The target is bacterial L-rhamnose 1-epimerase.

Target sequence: MSPRAPQRHAFVVGVRPEHRERYLDLHRAVWPQVEQTLREANITNYSIFLTGDTLFAYYEYVGDDHEADLARVAADPVSQEWWTHTDPCQRRIAEERVPGALWQPIDEIWHLS

Starting minibinder: SDSKYFVPYLIRFEFMLKRLAEKGPNPEDLEDLKEGLEAIKEHGPDTPAYAEAYEKIAEYIENN

Predicted complex (target, then binder):
């Protein structure tokens, strides 16, 4: 039972066509420790969707300090090793709201609970 | 705002550079770094963290 309403986050990034199959293969069995780190960071309902060469990610955050929890995920050595496999499959998009990042946040324009 | 993603992203970038320094560059990683550097140059916020990231990335590219 969560006492806090979830905070919703969504992102987009490109997938390189030559690495599309690799990216999909990796996500058939995401490393358990990567999944555990995300759960410990209060991240839930995390999905990645693909259409054409565009990846869409969505997750909900149920913790007290999203920036601190996300920084903890970013600093996790196992997650960092995982990203050495997934990052080369991705392609930056033209809109860079977080300059330099692969995944870029997108706006929620409507919500129904 | 988007600023809540800045520091977590820069932490990932710092660790990526550390790994590249240990393992050596490859063409895909160098191209990715150049793209990231251009984005930071063009759109990066005026903060000490981004200024430091820019200098580190630029130095790595120049030396490899």
């Amino acid at each position: 039972m969560s006492p806090r309403a979830p905070q919703r986050h969504a992102f987009v990034v490109g997938v390189r066509p030559e690495h599309r199959e690799r990216y999909l293969d990796l996500h058939r069995a995401v490393w358990p420790q990567v999944e555990q780190t995300l759960r410990e960071a209060n991240i839930t309902n995390y999905s990645i969707f693909l259409t054409g060469d565009t990846l869409f990610a969505y997750y909900e955050y149920v913790g007290d300090d999203h920036e601190a929890d996300l920084a903890r995920v970013a600093a996790d050595p196992v997650s960092q090793e995982w990203w050495t496999h997934t990052d080369p499959c991705q392609r930056r998009i033209a809109e860079e709201r977080v300059p330099g990042a692969l995944w870029q946040p997108i706006d929620e324009i409507w919500h129904l609970s | 705002s988007d600023s809540k993603y800045f520091v977590p992203y820069l932490i990932r970038f710092e660790f990526m550079l550390k790994r590249l320094a240990e393992k050596g560059p490859n063409p895909e990683d160098l191209e990715d770094l150049k793209e990231g550097l251009e984005a930071i140059k063009e759109h990066g916020p005026d903060t000490p963290a981004y200024a430091e990231a820019y200098e580190k990335i630029a130095e790595y590219i120049e030396n490899n």

All the structures and binding effects below are computed predictions, not measurements.

Trial 1 models K to H at position 4 of the binder, and it appears to leave binding about the same. The lysine, on helix 1, only grazes the target's H9, H66 and E67, while the histidine hydrogen bonds to H66 and rests against both H66 and E67. Meanwhile, binder Y5 stops packing against target H9, and binder P45 against target P99, so the gains and losses may cancel. The starting design remains the incumbent.

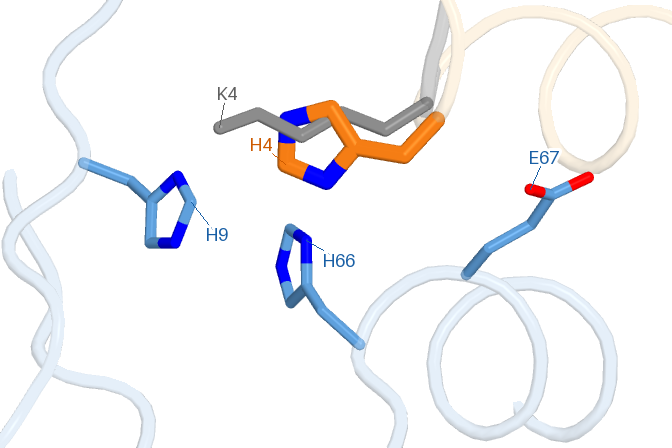
K to H at position 4, with the old side chain gray, the new one orange, and target H9, H66 and E67 blue. Throughout, dashed lines are the polar contacts of just the one model drawn; the discussion ignores those that don't recur across predictions.

Trial 2 is the mutant E to K at position 28, and predicted binding is preserved. This helix 2 glutamate hydrogen bonds to target H19 but sits near the negative charge of target E18. Lysine gives up that bond, leans on target P88 and ends up near the positive target R16. Reversing the charge seems to trade one repulsion for another, and the replacement is not kept.

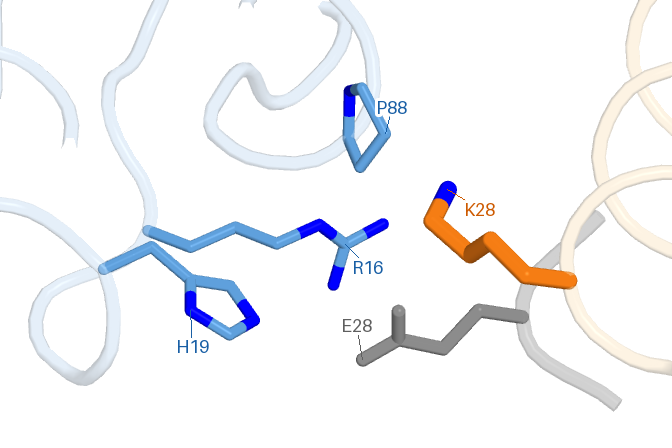
E to K at position 28, beside target R16, H19 and P88.

In trial 3, the prediction for R to N at position 19 places it level with the incumbent. The arginine reaches from helix 1 to target T84, which the shorter asparagine hardly meets. Elsewhere the changes are mixed: binder A39 gains contact with target P99, for instance, while binder Y50 loses its hydrogen bond to that proline's backbone. The arginine stays.

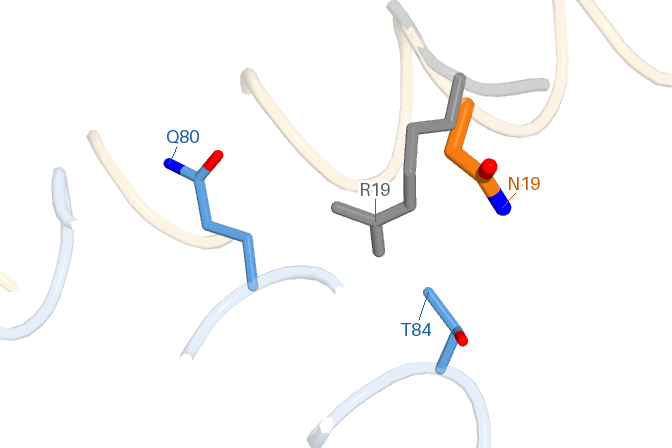
R to N at position 19, with target Q80 and T84.

With Y to M at position 5, in trial 4, the binder is predicted to hold the target less tightly. The tyrosine on helix 1 nestles among the target's H9, F11, H66, L70, V98 and P105, and hydrogen bonds to H9. The methionine variant cannot be placed reliably, so its contacts are unknown. A reasonable inference is that a flexible thioether cannot supply the broad ring and hydrogen bond that suit this pocket.

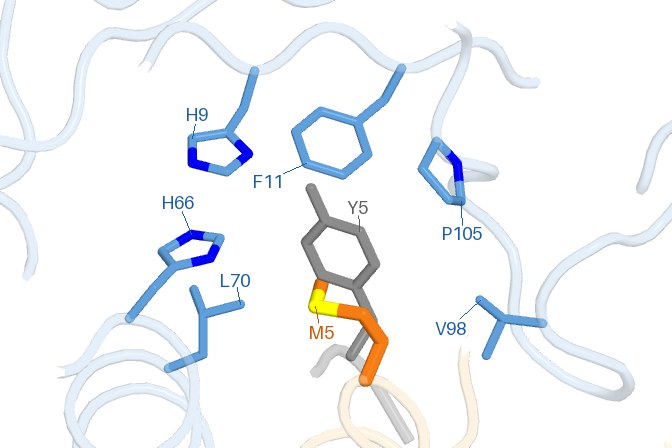
Y to M at position 5, among target H9, F11, H66, L70, V98 and P105.

The expected effect of trial 5, I to P at position 11, is that binding gets much weaker. Isoleucine covers a small hydrophobic patch made of the target's A71, A74 and A75. There is no trustworthy bound structure for the variant, but proline lacks the backbone NH that a helix needs. Placed in the middle of helix 1, it probably distorts the main binding element as well as uncovering the patch.

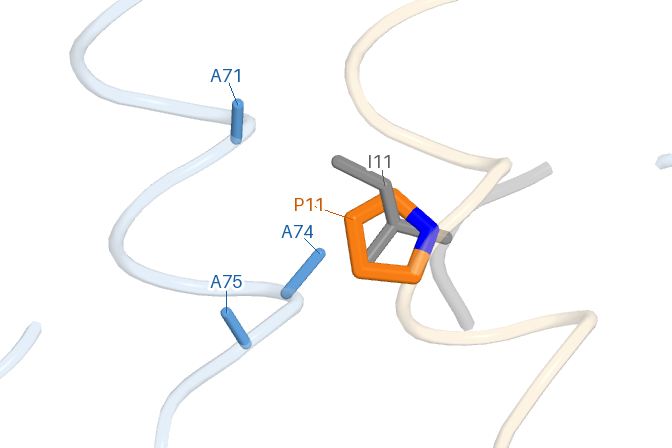
I to P at position 11, facing target A71, A74 and A75.

So here's the deal with trial 6, D to N at position 2: it is predicted to bind about the same. The aspartate at the start of helix 1 lies against target R97 and forms a salt bridge with it. Asparagine loses the charge pairing but keeps the contact and also touches target P105. That suggests the salt bridge is dispensable when a similarly shaped side chain stays on the surface. The incumbent is unchanged.

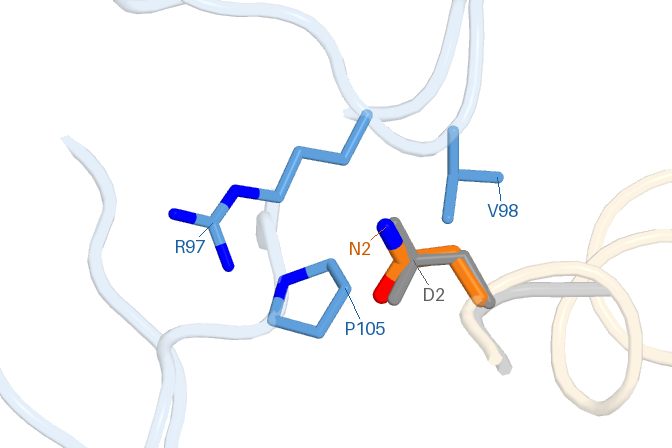
D to N at position 2, near target R97, V98 and P105.

What is modeled in trial 7 is H to N at position 43, and it appears to leave binding unaffected. Both side chains sit against target P99 from helix 2, and no other contacts change. The imidazole ring apparently offers little here that a small amide cannot, and the replacement is not carried forward.

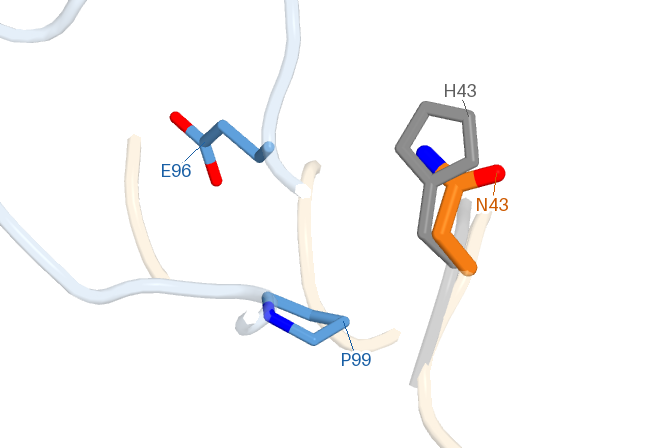
H to N at position 43, with target E96 and P99.

Trial 8 is the mutant R to Q at position 12, and predicted binding is sharply diminished. This helix 1 arginine lies along the target's A74 and W83 and forms a salt bridge with its D87. Glutamine is shorter and neutral, so it cannot make that ion pair. The loss is a plausible cause, though the variant's placement is too uncertain to confirm it.

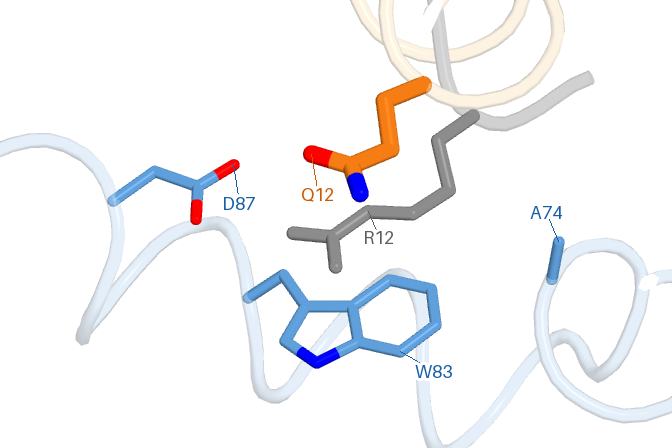
R to Q at position 12, with the variant laid onto the earlier design's pose beside target A74, W83 and D87.

In trial 9, modeling I to F at position 40 puts it on a par with the incumbent. The isoleucine on helix 2 only brushes the target's P99 and G100, whereas the larger ring settles against P99. A salt bridge also appears between binder R19 and target E81. These contacts look helpful and do not explain the flat result. Isoleucine stays.

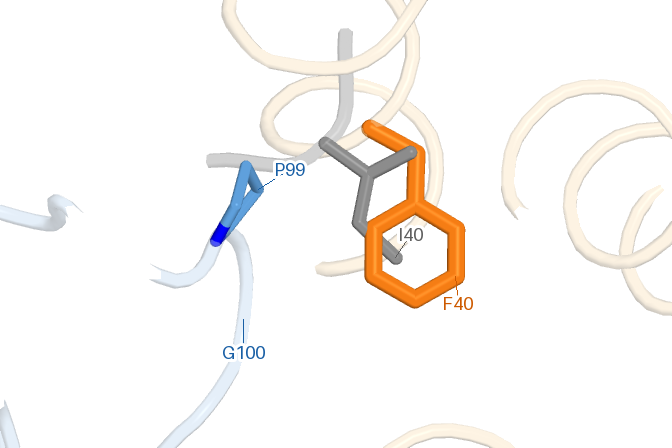
I to F at position 40, next to target P99 and G100.

With P to A at position 8, in trial 10, the binder is predicted to bind more tightly. The proline touches the target's E67, L70 and A71, and alanine keeps only L70. Nearby, binder K4 settles onto target H66 and E67, while binder Y5 loses its packing against target H9. Since position 8 itself touches less of the target, the benefit may come from the backbone: alanine favors a helix and restores the NH missing from helix 1. This variant becomes the incumbent.

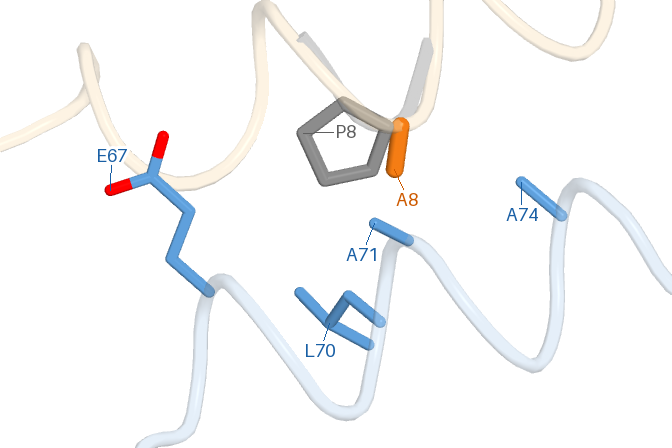
P to A at position 8, facing target E67, L70, A71 and A74.

The computed effect of trial 11, R to M at position 12, is much weaker binding. Methionine could in principle mimic the arginine's hydrocarbon stem against target A74 and W83, but it has no charge to offer target D87. The model finds no dependable arrangement for this complex. With both a polar and a hydrophobic neutral replacement faring badly, the arginine's charged tip looks important.

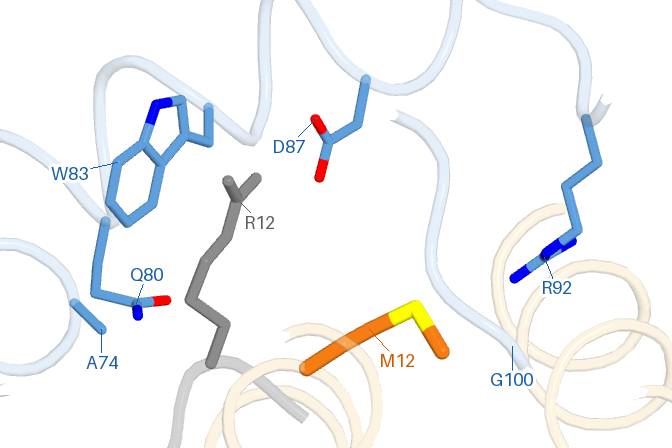
R to M at position 12, with the variant laid onto the earlier design's pose among target A74, Q80, W83, D87, R92 and G100.

Here's how trial 12, D to Q at position 2, comes out: it is predicted to bind worse. The aspartate's packing and salt bridge with target R97 disappear, and glutamine finds no lasting partner. Neighboring contacts shift too, with binder F6 leaving target V98. Asparagine is also neutral and is tolerated in the starting design, so losing touch with the surface may matter more than losing the charge.

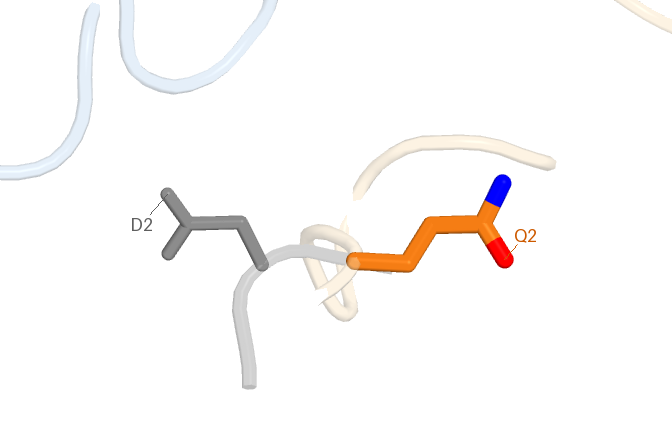
D to Q at position 2, with the old binder laid onto the new pose and no target residues drawn.

Trial 13 models M to K at position 16, and it appears to enhance binding greatly. The methionine has no consistent contact with the target, while lysine forms a salt bridge with target D87. That aspartate already pairs with binder R12, one turn back along helix 1, so the gain plausibly comes from adding positive charge around it. Binder R19 also gains a hydrogen bond to the backbone of target P77, and binder V7 meets target E67, although binder K4 loses its packing. The new incumbent carries both A8 and K16.

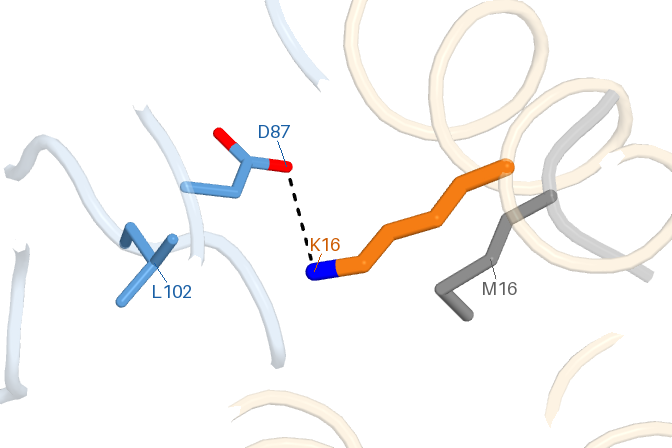
M to K at position 16, with target D87 and L102.

Trial 14 is the mutant F to W at position 15, and computed binding is greatly diminished. The phenylalanine on helix 1 rests on the target's A75 and Q80. Tryptophan hydrogen bonds to Q80 and trades A75 for target T84. Further along the helix, binder R19 loses its contacts with target P77 and Q80, and binder K23 its salt bridge to target E81. The bulkier ring may unseat this end of the helix, at a cost that its new hydrogen bond cannot repay.

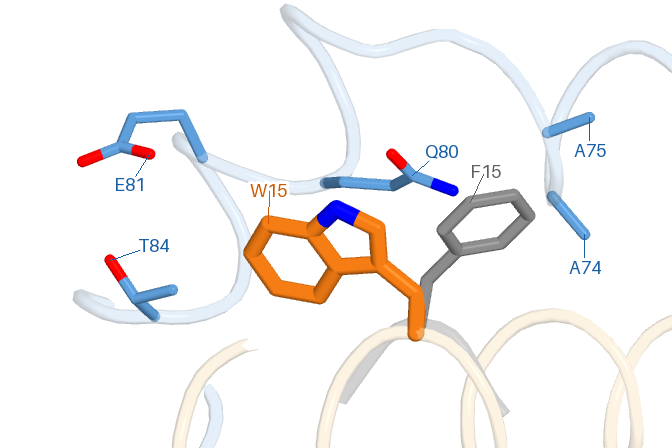
F to W at position 15, among target A74, A75, Q80, E81 and T84.

In trial 15, the prediction for Y to N at position 9 places it far below the incumbent. This helix 1 tyrosine spreads over the target loop at V98, G100 and A101, and hydrogen bonds to the G100 backbone. Asparagine still touches V98 and A101 but bonds to the backbone of target P99 instead, and binder F15 comes off target A75. A backbone hydrogen bond from a small side chain seems a poor substitute for the tyrosine's fit.

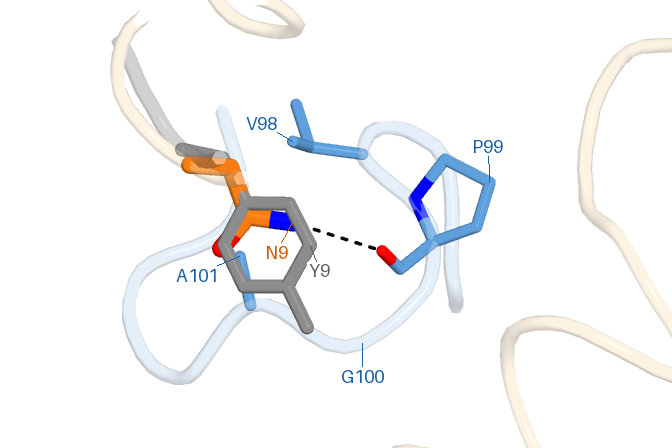
Y to N at position 9, against target V98, P99, G100 and A101.

With E to L at position 28, in trial 16, the binder is expected to bind far less tightly. In this incumbent, the glutamate lies against the target's R16, H19 and P88, with a hydrogen bond to H19 and a backbone hydrogen bond with R16, despite the nearby charge of target E18. Leucine merely skims P88, and the salt bridge from binder K16 to target D87 goes too. Lysine's tolerance in trial 2 may reflect the starting design, where the glutamate is less engaged and there is less to lose.

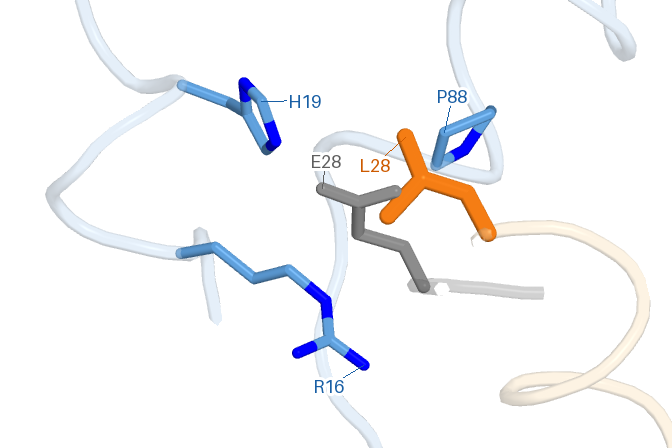
E to L at position 28, beside target R16, H19 and P88.

The predicted effect of trial 17, Y to L at position 9, is that binding gets much weaker. Leucine keeps contact with the target's G100 and A101, but loses target V98 and the backbone hydrogen bond. Binder Y5 and F6 also shed some of their packing. Taken with the asparagine result, this suggests that the loop favors ring-sized coverage and a hydrogen bond together, as tyrosine provides.

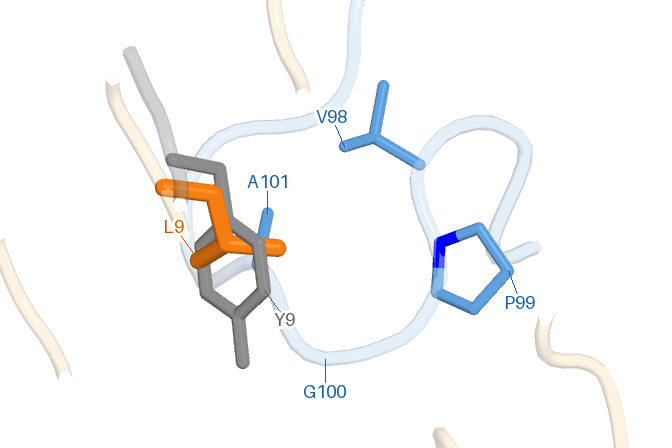
Y to L at position 9, against target V98, P99, G100 and A101.

So here's the story with trial 18, E to Q at position 28: it is predicted to bind far worse. Glutamine has nearly the same shape and removes the repulsion with target E18, yet it keeps only the contact with target P88, losing the target's R16 and H19. Binder K23 also loses its salt bridge to target E81. In this incumbent, the carboxylate itself seems to be what holds those polar contacts.

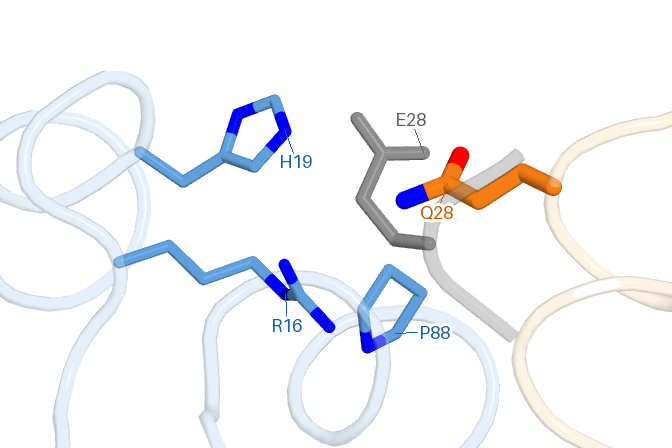
E to Q at position 28, near target R16, H19 and P88.

What is modeled in trial 19 is E to M at position 28, and it appears to impair binding severely. Methionine rests on target P88 but makes neither of the glutamate's hydrogen bonds with target R16 and H19. The start of helix 1 shifts as well, with binder K4 gaining packing while binder D2 and Y5 lose some. As with leucine and glutamine, touching P88 apparently cannot replace the polar network, and the incumbent stands.

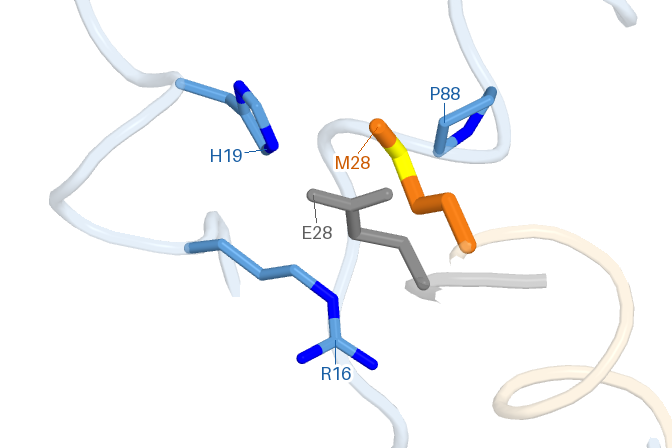
E to M at position 28, with target R16, H19 and P88.

The best design overall is the one from trial 13, combining P to A at position 8 with M to K at position 16. It is predicted to bind far better than the starting design, and its interface is modeled with confidence.

Final sequence: SDSKYFVAYLIRFEFKLKRLAEKGPNPEDLEDLKEGLEAIKEHGPDTPAYAEAYEKIAEYIENN

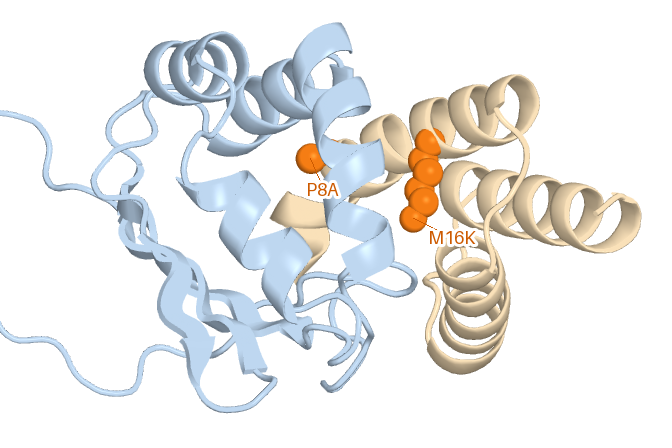
The whole final complex, with the target pale blue, the binder pale orange and the side chains that differ from the start as orange spheres.

For this target, the predictions favor an interface carried mainly by the binder's helix 1. They prefer tyrosine at position 5, in the pocket around target H9, F11 and L70, and tyrosine at position 9, across the target loop from V98 to A101. Hydrophobic binder I11 and F15 cover the target's alanine patch, and alanine does better than proline at position 8. Positive charge is favored opposite target D87, supplied by arginine at position 12 and lysine at position 16, the replacement with the largest predicted gain.

On helix 2, the improved design favors glutamate at position 28, facing target R16 and H19. Binder position 2 seems to suit a short polar side chain that stays against target R97. Positions 4, 19, 40 and 43 look more forgiving, though each is tested with just one replacement, in the starting design.

The predictions argue against proline in the middle of helix 1, smaller stand-ins for either tyrosine, tryptophan at position 15, and neutral side chains at position 12 or, in the improved design, position 28. They also caution against removing a charge just because a like charge sits nearby, since the same side chain may be holding hydrogen bonds that are worth more.